A loop phenylalanine, its aromatic ring set among charged and polar neighbours, was the most distinctive residue of the site examined on FilI, a methanogenesis regulatory histidine kinase from Methanothrix harundinacea. Variants of a nanobody (VHH) were compared against this target. All structures and binding outcomes were computed by a model, and none was measured experimentally.

Target sequence: RDRLLSASAAASYSLLVNYDIDQIIIDVLQLLGEAVEADRAYIFENQTVDGEVLMSQRYEWTKGEVEPQINNPVLQSLPYHPDSSTFYEIISRGRPYVGLVKDLPESERAYLAPQGIVSILIVPIFVEDRLWGFIGFDDCHRERFWSNGEISVLQVAAGSIGGAFIR

Starting nanobody: DVQLVESGGGLVQPGGSLRLSCAASGFTFSRYHMGWFRQAPGKEREFIGAISDSGGFTHYEVSEKGRFTISRDNSKNTLYLQMNSLRPEDTAVYYCAASKYYTEWDEYDYWGQGTLVTVSS

Computed backbone of the complex, before any changes:
Amino acid sequence: RDRLLSASAAASYSLLVNYDIDQIIIDVLQLLGEAVEADRAYIFENQTVDGEVLMSQRYEWTKGEVEPQINNPVLQSLPYHPDSSTFYEIISRGRPYVGLVKDLPESERAYLAPQGIVSILIVPIFVEDRLWGFIGFDDCHRERFWSNGEISVLQVAAGSIGGAFIR
Amino acid sequence: DVQLVESGGGLVQPGGSLRLSCAASGFTFSRYHMGWFRQAPGKEREFIGAISDSGGFTHYEVSEKGRFTISRDNSKNTLYLQMNSLRPEDTAVYYCAASKYYTEWDEYDYWGQGTLVTVSS
Repeated sequence: RDRLLSASAAASYSLLVNYDIDQIIIDVLQLLGEAVEADRAYIFENQTVDGEVLMSQRYEWTKGEVEPQINNPVLQSLPYHPDSSTFYEIISRGRPYVGLVKDLPESERAYLAPQGIVSILIVPIFVEDRLWGFIGFDDCHRERFWSNGEISVLQVAAGSIGGAFIR
Repeated sequence: DVQLVESGGGLVQPGGSLRLSCAASGFTFSRYHMGWFRQAPGKEREFIGAISDSGGFTHYEVSEKGRFTISRDNSKNTLYLQMNSLRPEDTAVYYCAASKYYTEWDEYDYWGQGTLVTVSS
């Protein structure tokens, strides 16, 4: 709510005024992750290889003792599996993907469950009307419900992040 | 054919209680998260709360916390809404809905036709 609105505003300002994109993105992830009380916040970038869209984790923030996944090779060049999952269809239309890991197809559970993720929120990042990647938030402890208010603020923040990547 | 049929609505005095039921058929009820919504005349549809597919987790809008209780019985394919301490402002058509995801954000896949609750003297 007010805490998340303040964090989103501060993140957007940091993205406008700073030139070290890699460090600023990590600071933004911390700011947003703390505001929504997530266990992890991260950004994946899409790449097209031989006509197939693949996703790779590029940035991560973790809360305290939560196991980092930034060096997990399973999360690099990972296919979306569109014929067994609606994930790509949902986020490519600009819609957030929210859910419990137990509700996901096995292809997604296979790499999400070993990370200890119980609930996940994904917000797409568009650059020049193309799905550049996404920002994600994990709850590793509970079946968390994500409100429309939280999601809407994070969608604005994702737009600011997309704007920063244009530069 | 998927059906969600609400029942239990009616006229009740302020301070009273009602229990709504939502009977489900045509899909695997235990694999769906369920929500309750309501719509008062001339107003937009309002989210009341949700319950996970197993029934282990519930979420309520803050304004309804403590007066309303959502439950489900997967052996009977039935969702319930217990409403206590009813007020005239609770007068609305109440809808149940089913979703593959535990969230308010996504559109629910299936909706009932609604049951009218009227709270007045």

Residues were numbered sequentially along each chain, not by an antibody scheme.

## Step 1: Serine at 104

The first substitution changed glutamate 104 to serine in the nanobody's third binding loop, CDR3. The starting design could not be placed reliably on the target, so the glutamate had no assignable contacts. The variant was less likely to bind, by the model, and was set aside. Its placement was also uncertain, leaving the difference unexplained.

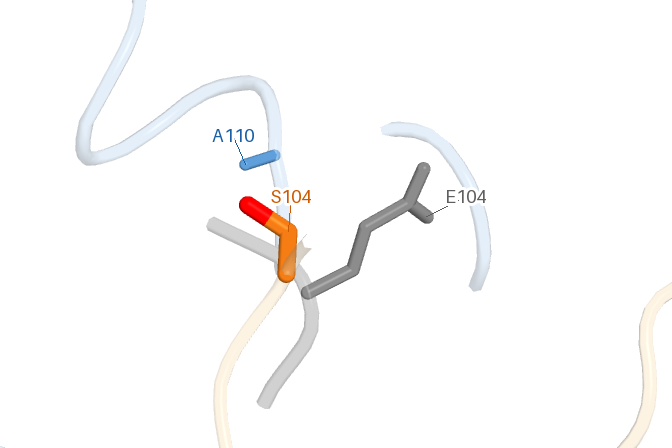
Glutamate 104 (gray) to serine (orange) near target Ala110 (blue), with the old binder overlaid on the new pose. The close-ups each come from a single predicted structure, whose polar contacts are dashed; the text goes by what most predictions agree on, which may be fewer bonds.

## Step 2: Aspartate at 104

The same unplaced residue of the starting design was changed again, from glutamate 104 to aspartate. This was predicted to strengthen binding greatly, giving a new best design so far. Asp104 lay against target Phe145, Ser147 and Asn148 and hydrogen-bonded to the Asn148 backbone. Its short side chain probably held a carboxylate just where a target loop turns into a helix, a place where backbone amides often lack partners.

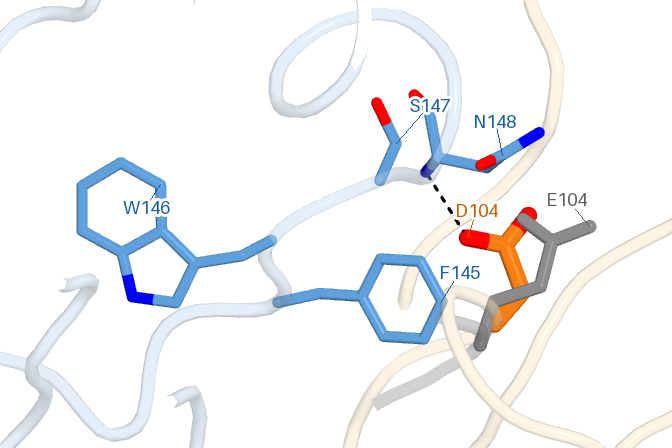
Glutamate 104 to aspartate, with target Phe145, Trp146, Ser147 and Asn148.

## Step 3: Asparagine at 33

In CDR1, changing histidine 33 to asparagine replaced a hydrogen-bond partner of target Asp103. By the model, the variant was far less likely to bind, and histidine stayed. No dependable binding geometry remained. Asparagine can also donate hydrogen bonds, but may have lacked the reach or shape of the ring.

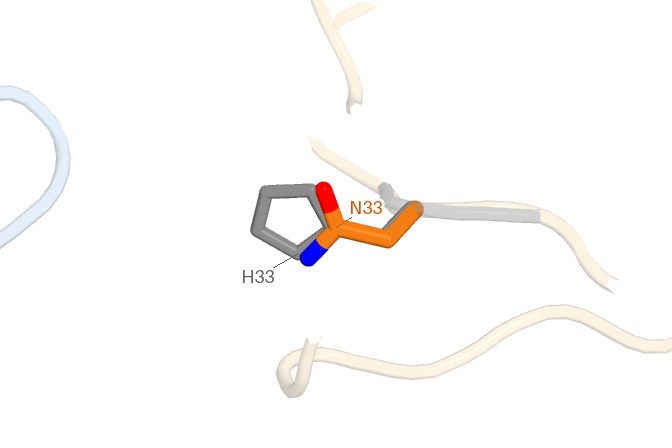
Histidine 33 to asparagine, with the old binder overlaid on the new pose and no target residue near enough to draw.

## Step 4: Glutamine at 104

Next came aspartate 104 to glutamine, at the residue touching target Phe145, Ser147 and Asn148. A large weakening of binding was predicted, so aspartate was kept. The model could no longer settle the nanobody on the target. Taken with glutamate and serine, this suggested that the position needed both a short side chain and a negative charge.

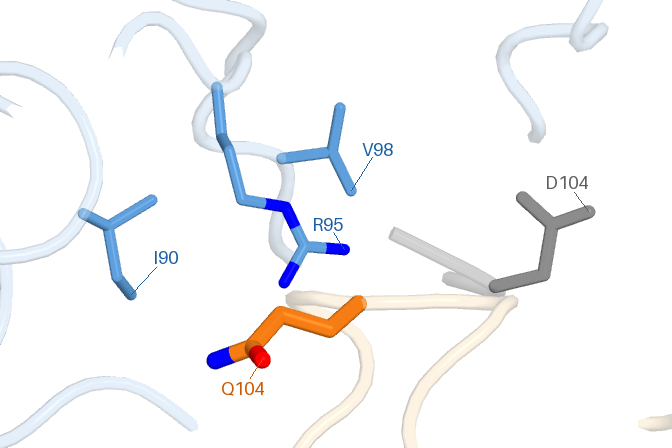
Aspartate 104 to glutamine, overlaid on the new pose, with target Ile90, Arg95 and Val98.

## Step 5: Positions 57 and 103

This step paired phenylalanine 57 to lysine in CDR2 with threonine 103 to tryptophan in CDR3. Phe57 had rested on target Arg142 and Glu143, while Thr103 had touched target Val98 and hydrogen-bonded to the Trp146 backbone. The pair was predicted to weaken binding sharply and was dropped. No new contacts could be trusted. Tryptophan may have been too bulky for the threonine's place, but its effect could not be separated from the lysine's.

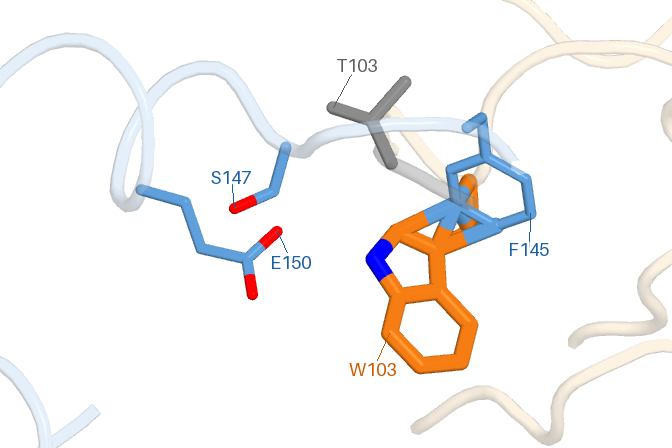
Threonine 103 to tryptophan, overlaid on the new pose, with target Phe145, Ser147 and Glu150.

## Step 6: Positions 52, 57 and 105

Three substitutions came together: serine 52 to tyrosine, phenylalanine 57 to threonine and tryptophan 105 to phenylalanine. In CDR2, Ser52 had grazed target Glu143, and Phe57 had contacted target Arg142 and Glu143. In CDR3, Trp105 had covered target Pro96, Val98, Asn148, Ile151 and Gln155. The model rated this variant much less likely to bind, and it was discarded. Its position on the target was unresolved, so contacts could not show whether added bulk at 52 or smaller side chains at 57 and 105 were responsible.

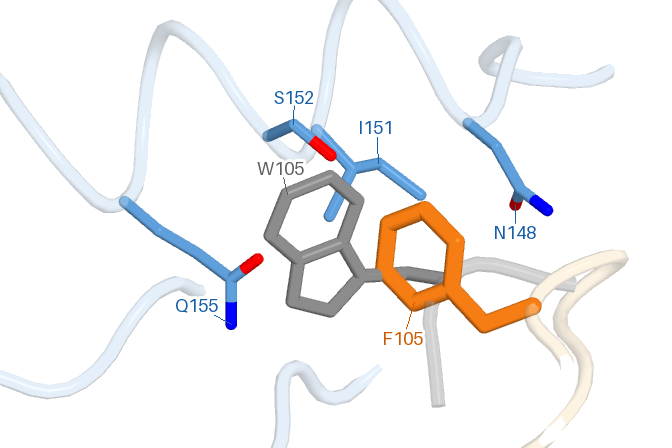
Tryptophan 105 to phenylalanine, overlaid on the new pose, with target Asn148, Ile151, Ser152 and Gln155.

## Step 7: Positions 57, 102 and 105

This step combined phenylalanine 57 to serine, tyrosine 102 to tryptophan and tryptophan 105 to tyrosine. Tyr102, in CDR3, had lain against target Leu100, Glu143, Arg144 and Phe145, and the other two had the contacts just described. The combination was predicted to strengthen binding, and all three were carried forward.

Ser57 hydrogen-bonded to target Glu143. Trp102 sat against target Leu100 and Phe145 and bonded to the Glu143 backbone, while Tyr105 retained target Pro96, Asn148 and Ile151. A hydroxyl plausibly suited the glutamate better than a phenyl ring did, and an indole offers both a nonpolar face and a hydrogen-bond donor. No single substitution could be credited.

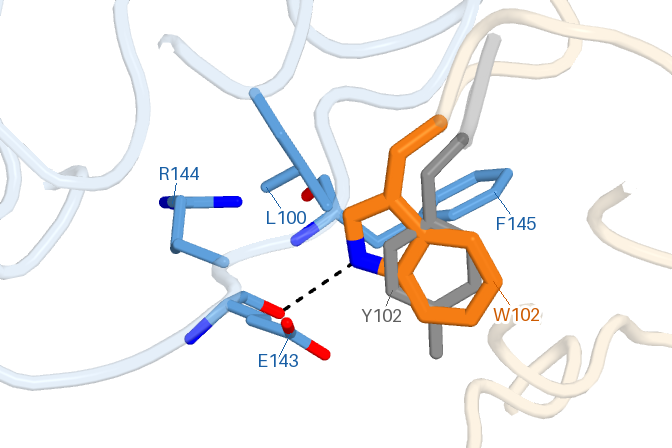
Tyrosine 102 to tryptophan, with target Leu100, Glu143, Arg144 and Phe145.

## Step 8: Methionine at 33

The nanobody's hydrogen-bond partner for target Asp103 was changed from histidine 33 to methionine. Binding became far less likely, by the model, and histidine was retained. Met33 only brushed target Phe145. Nanobody Ser57 gained packing with target Glu143, as did nanobody Tyr101 with target Arg95 and Val98. However, salt bridges were lost from nanobody Asp53 to target Lys102 and from nanobody Asp106 to target Arg95. The histidine's bond may therefore have helped align the wider interface.

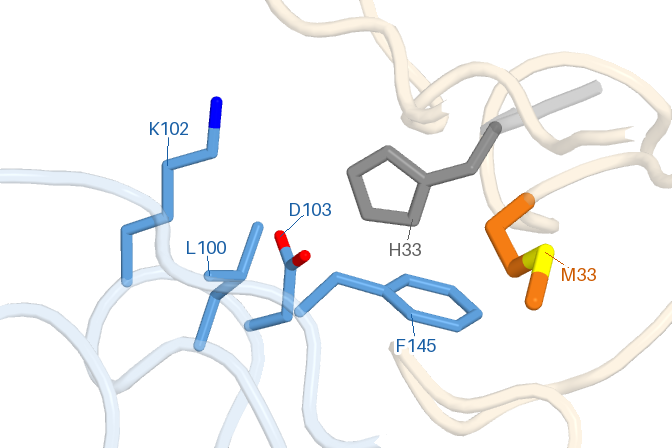
Histidine 33 to methionine, with target Leu100, Lys102, Asp103 and Phe145.

## Step 9: Positions 102 and 103

Two CDR3 neighbours were changed, tryptophan 102 to tyrosine and threonine 103 to phenylalanine. Between them they had touched target Leu100, Phe145 and Val98 and bonded to its backbone at Glu143 and Trp146. The prediction was much weaker binding, and neither was kept. The complex had no reliable arrangement. Because Tyr102 had been compatible with a defined interface earlier, phenylalanine was the likelier cause, although it was not tested alone.

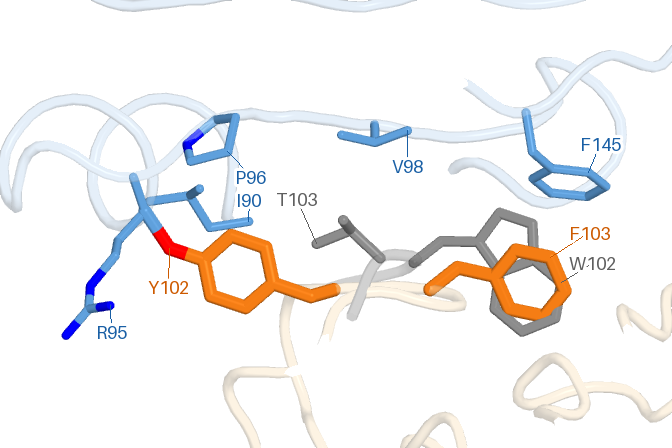
Tryptophan 102 to tyrosine and threonine 103 to phenylalanine, overlaid on the new pose, with target Ile90, Arg95, Pro96, Val98 and Phe145.

## Step 10: Positions 57 and 106

Serine 57 to asparagine accompanied aspartate 106 to tryptophan. Ser57 had bonded to target Glu143, and Asp106, in CDR3, had formed a salt bridge with target Arg95. The variant was about as likely to bind, by the model, and the best design so far stood. Asn57 preserved the hydrogen bond, Trp106 lay across target Arg95, Pro96 and Val98, and nanobody Tyr105 gained contact with target Gln155. The added packing may have offset the lost salt bridge.

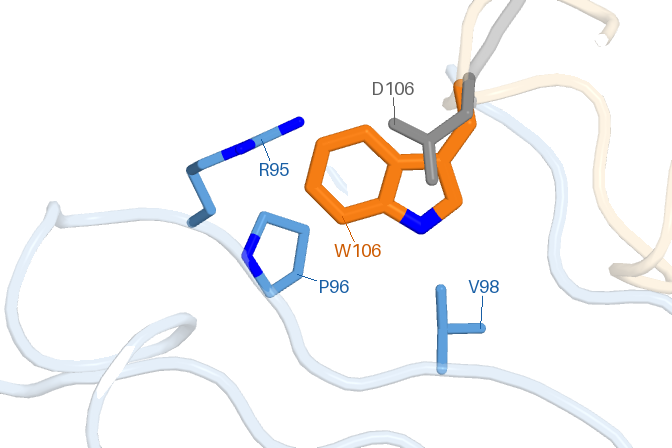
Aspartate 106 to tryptophan, with target Arg95, Pro96 and Val98.

## Step 11: Positions 103 and 106

The next pair was threonine 103 to tyrosine and aspartate 106 to phenylalanine. The threonine had engaged target Val98 and the Trp146 backbone, and the aspartate target Arg95. Together they were predicted to weaken binding severely and were rejected. The model found no convincing placement. Since position 106 had accepted a large ring, suspicion again fell on the aromatic residue at 103.

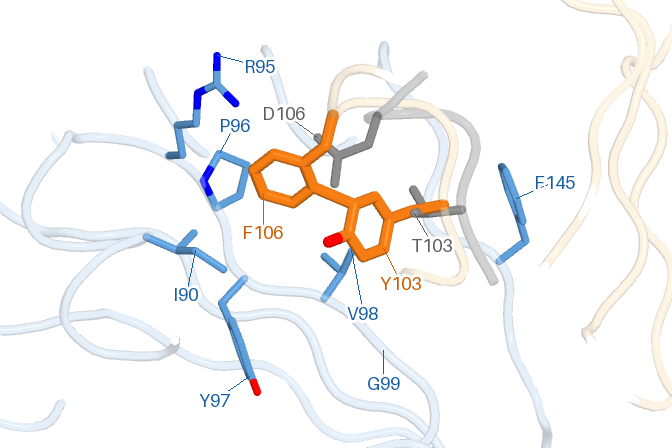
Aspartate 106 to phenylalanine and threonine 103 to tyrosine, with target Ile90, Arg95 through Gly99, and Phe145.

## Step 12: Valine at 103

A single substitution, threonine 103 to valine, altered the residue that touched target Val98 and bonded to the Trp146 backbone. By the model, this left the nanobody far less likely to bind, and threonine remained. The binding geometry again became uncertain. Valine nearly matches threonine in shape but has a methyl in place of the hydroxyl, which suggested that hydrogen bonding mattered here and small size was not enough.

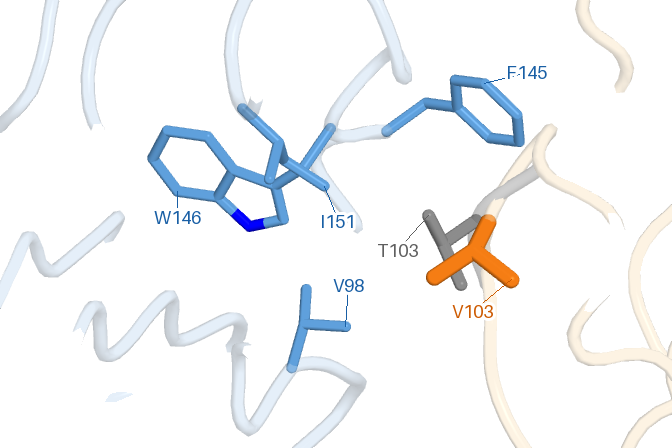
Threonine 103 to valine, with target Val98, Phe145, Trp146 and Ile151.

## Step 13: Positions 59 and 106

Histidine 59 to tyrosine in CDR2 was combined with aspartate 106 to tyrosine. His59 had leaned on target Phe145, and Asp106 had paired with target Arg95. The variant was more likely to bind, by the model, and became the best design so far. Tyr59 still contacted target Phe145, while Tyr106 lay against target Arg95 and Val98 and hydrogen-bonded to the backbone of Pro96 and Val98. Combining ring packing with backbone bonds may have given Tyr106 an advantage over tryptophan, although Tyr59 could also have supplied the gain.

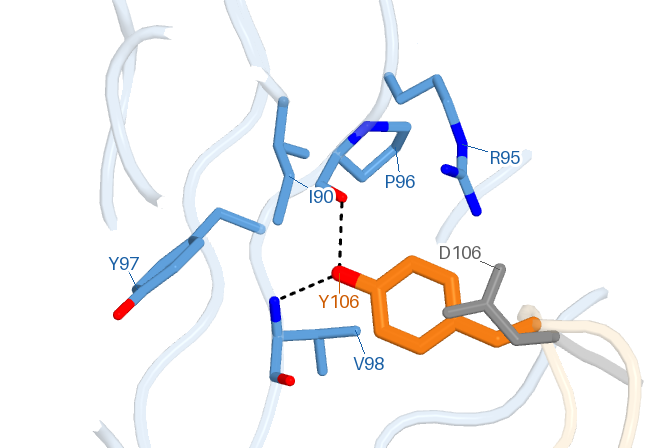
Aspartate 106 to tyrosine, with target Ile90, Arg95, Pro96, Tyr97 and Val98.

## Step 14: Positions 57, 100 and 105

This step changed serine 57 to asparagine, lysine 100 to glutamine and tyrosine 105 to asparagine. Ser57 had bonded to target Glu143, and Lys100, in CDR3, had scarcely reached target Asp103. Tyr105 had touched target Pro96, Asn148 and Ile151 and by now also bonded to Gln155. Predicted binding was essentially unchanged, and the substitutions were not adopted.

Asn57 and Gln100 kept their predecessors' contacts, while Asn105 hydrogen-bonded to target Asn148 and touched Ile151. Elsewhere, nanobody Glu61 formed a salt bridge with target Arg1, nanobody Tyr106 gained packing with target Pro96, and nanobody Asp53 approached the like-charged target Glu143. Gains and losses may have cancelled.

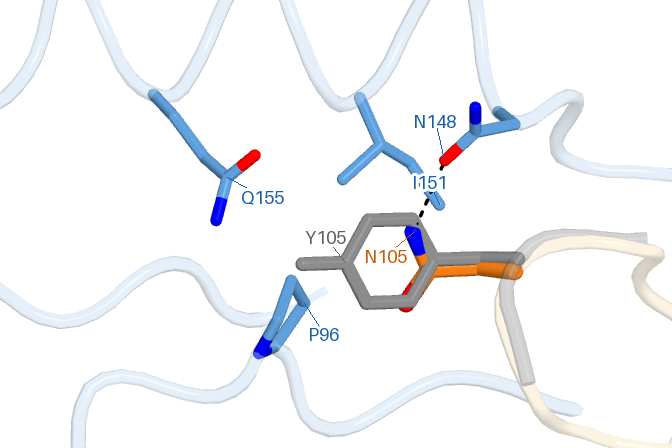
Tyrosine 105 to asparagine, with target Pro96, Asn148, Ile151 and Gln155.

## What the predictions favored

The best design overall came from step 13. It was far more likely to bind than the start, by the model, and had a confidently predicted interface. It carried the substituted residues Ser57, Tyr59, Trp102, Asp104, Tyr105 and Tyr106.

Final nanobody: DVQLVESGGGLVQPGGSLRLSCAASGFTFSRYHMGWFRQAPGKEREFIGAISDSGGSTYYEVSEKGRFTISRDNSKNTLYLQMNSLRPEDTAVYYCAASKYWTDYYEYDYWGQGTLVTVSS

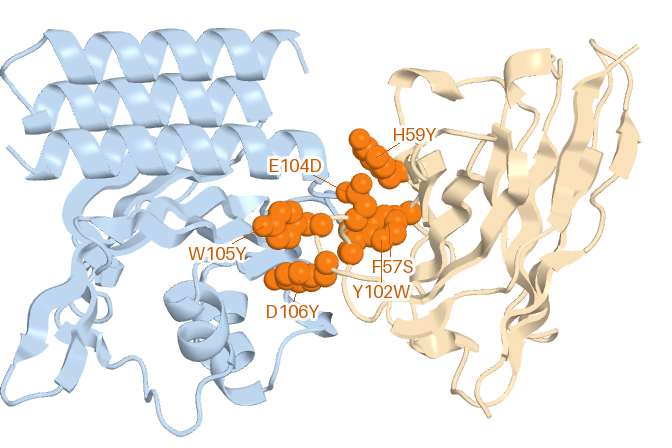
The final complex, with the target pale blue, the nanobody pale orange and side chains that differ from the start as orange spheres.

The predictions favored a binder that surrounded target Phe145, here with framework Phe47 and loop residues Ala50, Tyr59 and Trp102, while hydrogen-bonding to the nearby target backbone. The clearest preferences were polar: a small hydroxyl-bearing threonine at 103 for the target's Trp146 backbone, a short acidic aspartate at 104 for its Asn148 backbone, and histidine at 33 for its Asp103.

Combined substitutions also supported a small polar residue at 57 facing target Glu143, tryptophan at 102, and tyrosine at 106 along target Arg95 to Val98. Nanobody position 105 was more permissive, accommodating tryptophan, tyrosine or asparagine in different backgrounds. The predictions argued against valine at 103 and probably aromatic residues there, against glutamate, glutamine or serine at 104, and against asparagine or methionine at 33.